The binder covers a patch of a bacterial nicotinate-nucleotide adenylyltransferase made up of a largely hydrophobic strand, the loop that follows it and parts of nearby helices. The binder, an 89-residue miniprotein, meets this surface mainly with its first helix and fourth strand.

Target sequence: MKVGLYFGSFNPIHIGHLIIANHIAEYSDLDQVWFVVTPHNPFKKKSSLLDNYQRLEMVYRATKDYQRLQPSNIEFNLPQPNYTVNTLVHLQEKYPNYEFALIMEKTT

Starting binder: EVAWRNVKIHRSKNVIELIVKGLNDEDLAIRIFDKLYEAAKDLAEKHGLVILTLSYDEEKGELTLKVVSPNPDVIKKFMRKAIEVAKSQ

Every structure and outcome here is a computer prediction, with nothing measured in the laboratory. Each trial places mutations in the working design, the highest-ranking binder up to that point, and is compared with it.

## Trial 1: positions 40 and 51

What follows from A to G at position 40 and I to L at position 51? The helix residue A40 rests against target M104, while I51, on the strand, only grazes target I24, A101 and L102.

Prediction: The variant ranks lower and is set aside. The model cannot place it reliably on the target. Glycine removes a methyl group and tends to loosen helices, which may matter, but the two mutations cannot be separated here.

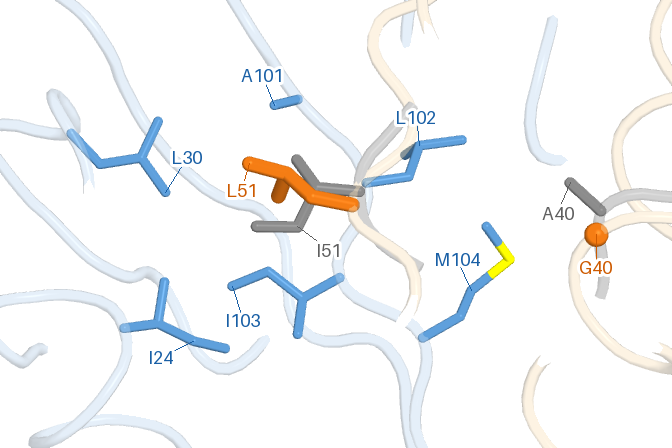
I51L and A40G near target I24 and A101 to M104, with old side chains in gray, new ones in orange and target residues in blue. Here and below, any dashes link polar atoms that lie close in one sampled model; the text follows the consensus of the predictions, so the two can differ.

## Trial 2: positions 37 and 53

How does the binder fare with Y to V at position 37 and T to S at position 53? On the helix, Y37 hydrogen-bonds to target T84 and lies against T84, L102 and M104. The strand's T53 brushes target F100 and A101.

Prediction: Predicted binding is stronger, and this becomes the working design. V37 still touches T84 and L102 but gives up the hydrogen bond and M104. S53 remains peripheral, and binder F33 loses contact with L102. These losses do not explain the gain.

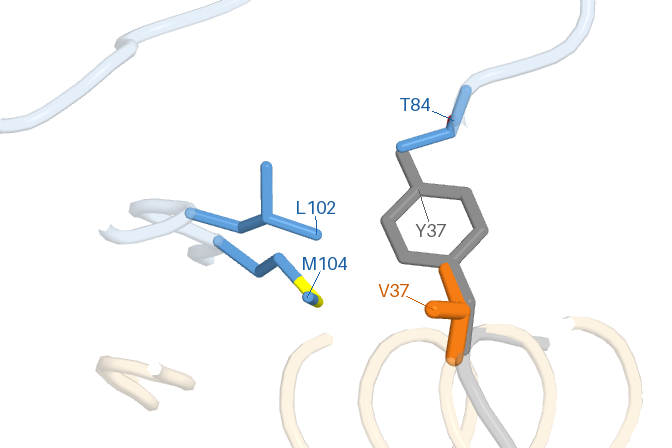
Y37V beside target T84, L102 and M104.

## Trial 3: position 52

What does L to F at position 52 do? L52 pairs the binder's strand with the target's through backbone hydrogen bonding to L102, and its side chain nestles against target L102 and M104.

Prediction: The design ranks far lower, so leucine stays. F52 keeps the same partners and backbone pairing, leaving no obvious cause. A broad, rigid ring may fit this spot less well than leucine.

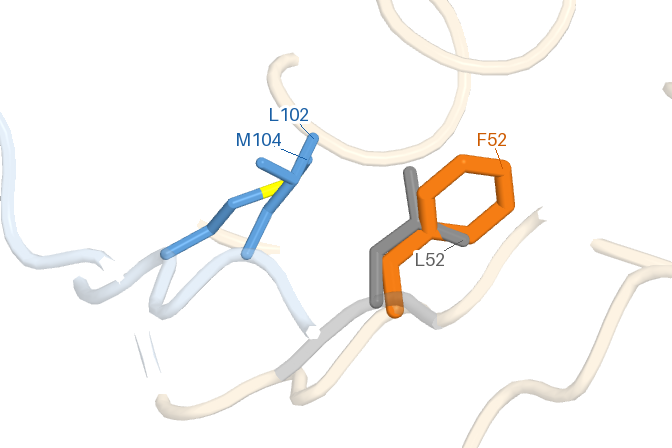
L52F against target L102 and M104.

## Trial 4: positions 45 and 52

What if E to D at position 45 accompanies L to F at position 52? The helix residue E45 touches target T107 and hydrogen-bonds to both its backbone and side chain. L52 sits against target L102 and M104.

Prediction: Predicted binding is much weaker, with no dependable bound arrangement, and neither mutation is kept. The shorter aspartate might fall short of T107, but phenylalanine alone already brings a large drop.

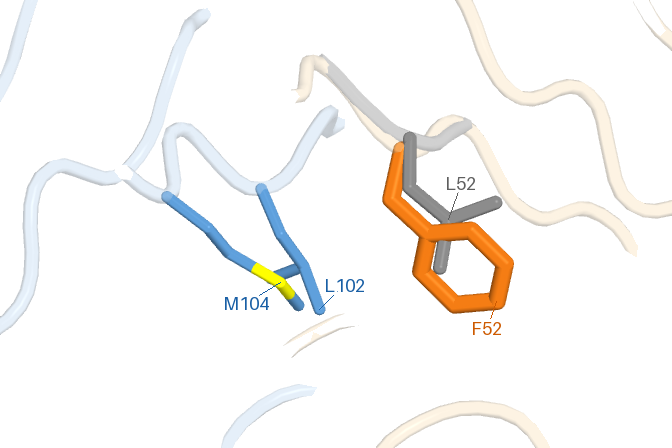
L52F with target L102 and M104.

## Trial 5: positions 33, 40, 45 and 46

What comes of F to I at position 33, A to H at position 40, E to Q at position 45 and K to Y at position 46? Along the helix, F33 meets target V85 and L88, A40 meets M104, E45 hydrogen-bonds to T107, and K46 skims K106.

Prediction: This set ranks far below the working design and is dropped. Its position on the target is uncertain. Histidine may crowd M104 and isoleucine may cover less hydrophobic surface, though no mutation is tested alone.

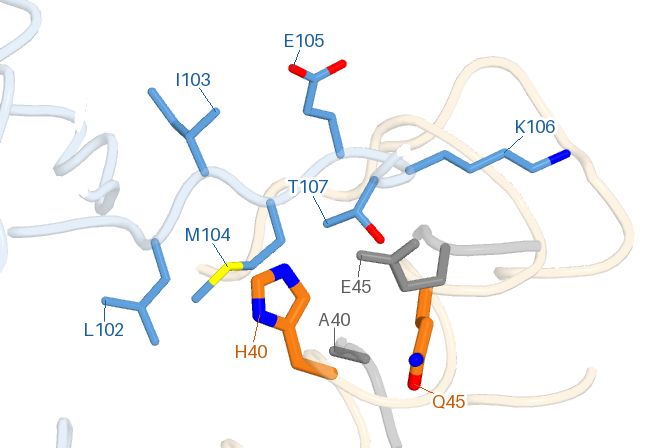
E45Q and A40H along target L102 to T107.

## Trial 6: positions 34, 37, 45 and 51

What is the effect of D to M at position 34, V to E at position 37, E to Q at position 45 and I to L at position 51? D34 grazes target V85, V37 touches T84 and L102, E45 hydrogen-bonds to T107, and I51 now leans on I24.

Prediction: The variant ranks higher, and all four mutations carry forward. E37 hydrogen-bonds to T84 but leaves L102, Q45 preserves the bonds to T107, and L51 lies against target I103. M34 has no consistent partner in this model, while binder L54 gains a backbone hydrogen bond to target Q92. The added polar contacts may help, but the credit belongs to the set.

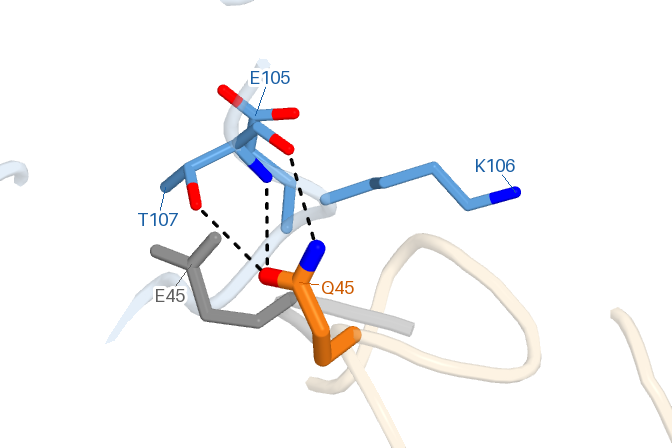
E45Q beside target E105, K106 and T107.

## Trial 7: positions 33, 40, 44 and 52

How do F to A at position 33, A to R at position 40, A to E at position 44 and L to V at position 52 play out? F33 covers target V85 and L88. A40, A44 and L52 surround target M104, with A44 also touching E105 and L52 touching L102.

Prediction: Predicted binding is far weaker, and the working design stands. No trustworthy complex emerges. Shrinking hydrophobic side chains while putting charges beside a methionine could plausibly disrupt the whole patch.

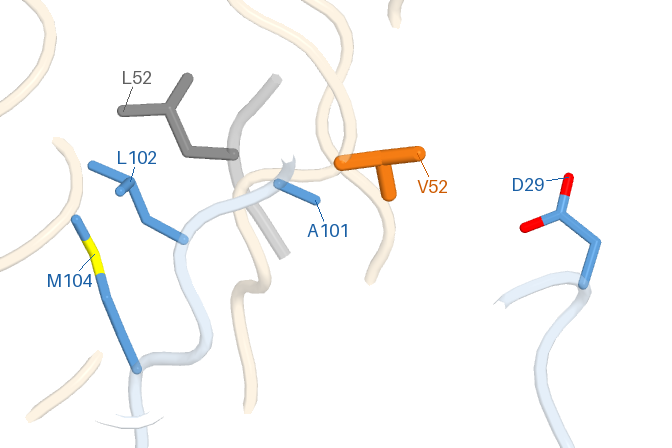
L52V, overlaid on the earlier design's pose, near target A101, L102 and M104.

## Trial 8: position 44

What happens with A to Y at position 44? This helix alanine lies against target M104 and E105.

Prediction: The rank falls sharply and alanine is retained. The model finds no convincing placement for the variant. The helix probably runs too close to the target here to admit an aromatic ring.

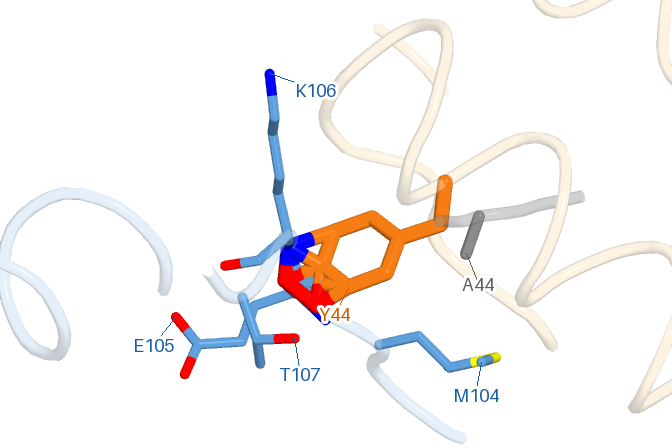
A44Y beside target M104 to T107.

## Trial 9: position 14

Does N to H at position 14 make a difference? N14 sits in a binder loop with no lasting target contact.

Prediction: The rank is essentially unchanged, and the mutation is not adopted. H14 also lacks a regular partner, as suits a position outside the interface. The bond from binder L54 to target Q92 disappears, suggesting that it contributes little.

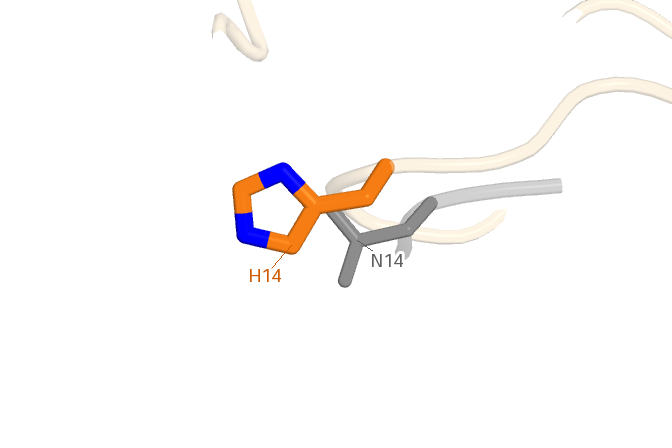
N14H, with no target residue near enough to draw.

## Trial 10: positions 33, 37, 52 and 66

What results from F to L at position 33, E to K at position 37, L to K at position 52 and K to M at position 66? F33 contacts target V85 and L88, E37 hydrogen-bonds to T84, and L52 contacts L102 and M104. K66, on the fifth strand, has no regular target partner.

Prediction: The variant ranks much lower and is discarded, with its binding geometry unresolved. Burying lysine against L102 and M104 would be costly, although the other mutations may contribute.

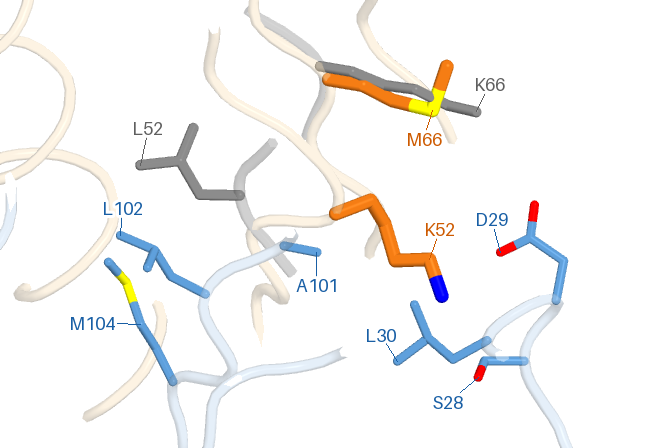
L52K and K66M, overlaid on the earlier design's pose, near target S28 to L30, L102 and M104.

## Trial 11: position 54

What about L to A at position 54? This strand residue hydrogen-bonds to target Q92 through its backbone.

Prediction: Predicted binding is stronger, and A54 joins the working design. The hydrogen bond persists, since it needs no particular side chain. Removing bulk may let the strand settle more comfortably, though the contacts show no clear cause.

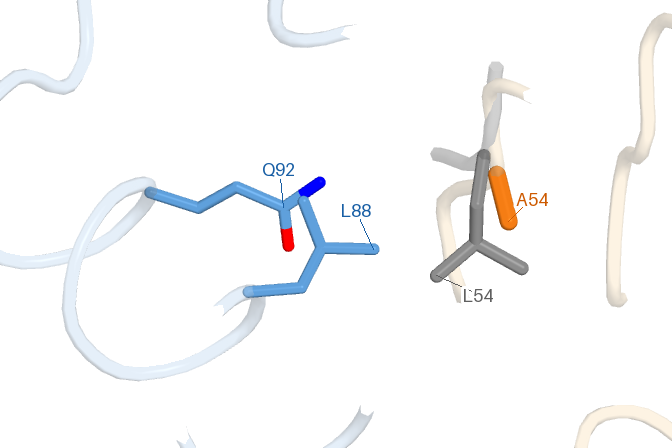
L54A near target L88 and Q92.

## Trial 12: position 40

Where does A to V at position 40 lead? The alanine's methyl group rests on target M104.

Prediction: It leads to a far lower rank, so A40 remains. The model cannot settle on a bound position. Valine is bulkier and less suited to helices, and together with the glycine, histidine and arginine variants this suggests a snug, alanine-sized space.

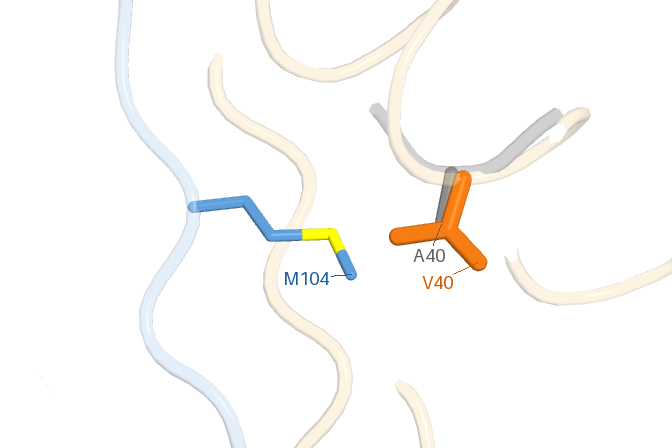
A40V, overlaid on the earlier design's pose, beside target M104.

## Trial 13: positions 34, 37, 49 and 51

How does the design respond to M to K at position 34, E to I at position 37, L to A at position 49 and L to A at position 51? M34 now touches target V85, and E37 hydrogen-bonds to T84. The loop residue L49 contacts target I24, and L51 contacts I103.

Prediction: Predicted binding is much weaker, and the set is left behind. No reliable complex forms in the model. Trimming both leucines probably uncovers hydrophobic target surface, but the helix mutations could also be responsible.

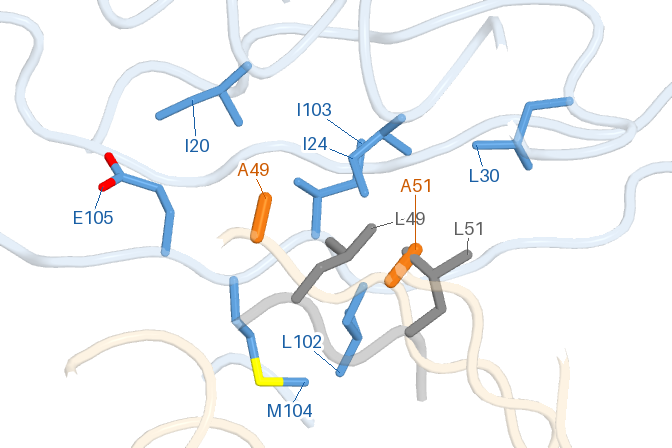
L49A and L51A near target I20, I24 and I103.

## Trial 14: positions 33 and 34

What changes with F to L at position 33 and M to Q at position 34? Both helix residues lie against target V85, and F33 also reaches L88.

Prediction: The pair ranks lower and is not kept. L33 and Q34 both touch V85, but the L88 contact is gone. Binder I30 loses V85, and E37 leaves T84 for V85 and M104. The helix seems to shift, perhaps because leucine cannot span the same surface as the ring.

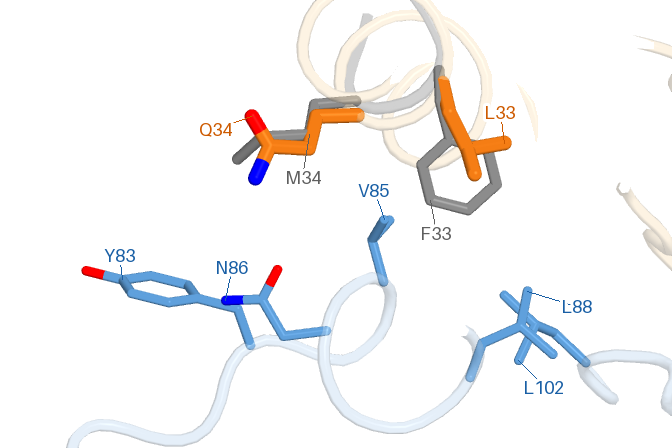
F33L and M34Q near target Y83, V85 and L88.

## Trial 15: positions 44 and 52

What do A to D at position 44 and L to I at position 52 bring? A44 touches target M104 and E105, while L52 touches L102 and M104.

Prediction: They bring far weaker predicted binding and are rejected. The docking is too uncertain to read. Aspartate might repel E105, and isoleucine branches closer to the backbone than leucine, so either could upset the fit.

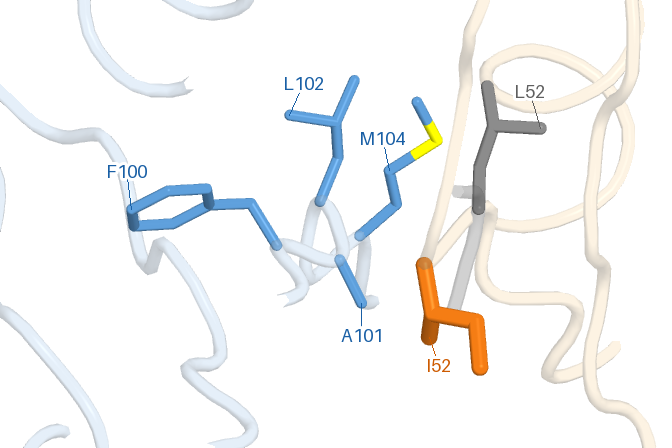
L52I, overlaid on the earlier design's pose, near target F100 to L102 and M104.

## Trial 16: position 52

How does L to F at position 52 fare in the current working design? L52 still pairs with the backbone of target L102 and lies against L102 and M104.

Prediction: The variant ranks lower, less drastically than in trial 3, and leucine stays. F52 keeps those contacts, while binder E37 gains L102 and V50 gains side-chain contact with M104. Added contact does not raise the rank, perhaps because the ring's shape remains a poorer match.

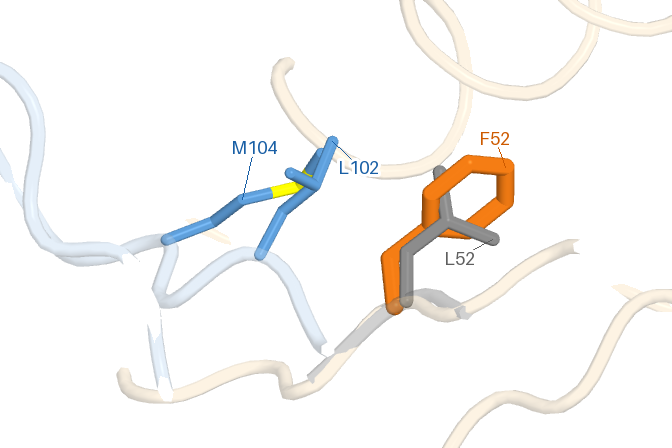
L52F next to target L102 and M104.

## The resulting design

The best design is the one from trial 11, which ranks far higher than the start and has a confidently predicted interface. It carries M34, E37, Q45, L51, S53 and A54.

Final binder: EVAWRNVKIHRSKNVIELIVKGLNDEDLAIRIFMKLEEAAKDLAQKHGLVLLSASYDEEKGELTLKVVSPNPDVIKKFMRKAIEVAKSQ

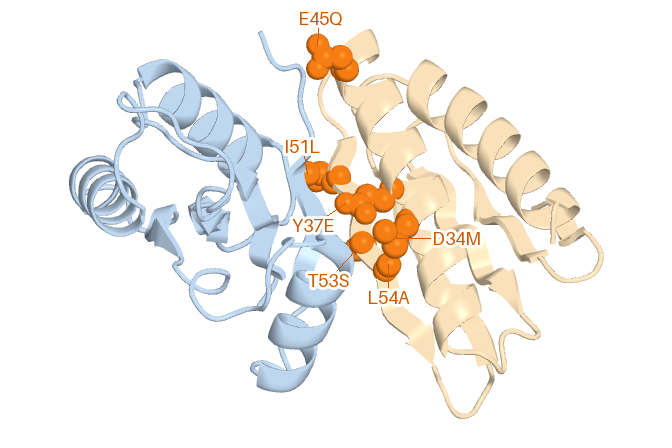
The whole final complex, with the target in pale blue, the binder in pale orange and side chains that differ from the start as orange spheres.

## What the target wants from a binder

The predictions favor a binder strand that pairs through the backbones of V50 and L52 with target M104 and L102, alongside a helix that closes over M104. Around that methionine they favor alanine at binder positions 40 and 44 and leucine at 52. Valine at 40, tyrosine at 44 and phenylalanine at 52 each lower the rank alone, and every combination placing a charge at these positions ranks far lower. Alanine is also preferred to leucine at 54.

With less certainty, since these positions change only in groups, the predictions favor phenylalanine at binder position 33 over target V85 and L88, and leucines at 49 and 51 against target I24 and I103. Polar residues suit the edges, with binder E37 reaching target T84 and Q45 reaching T107. The changes to avoid are added bulk or charge around M104 and, more tentatively, shrinking the hydrophobic side chains that flank it.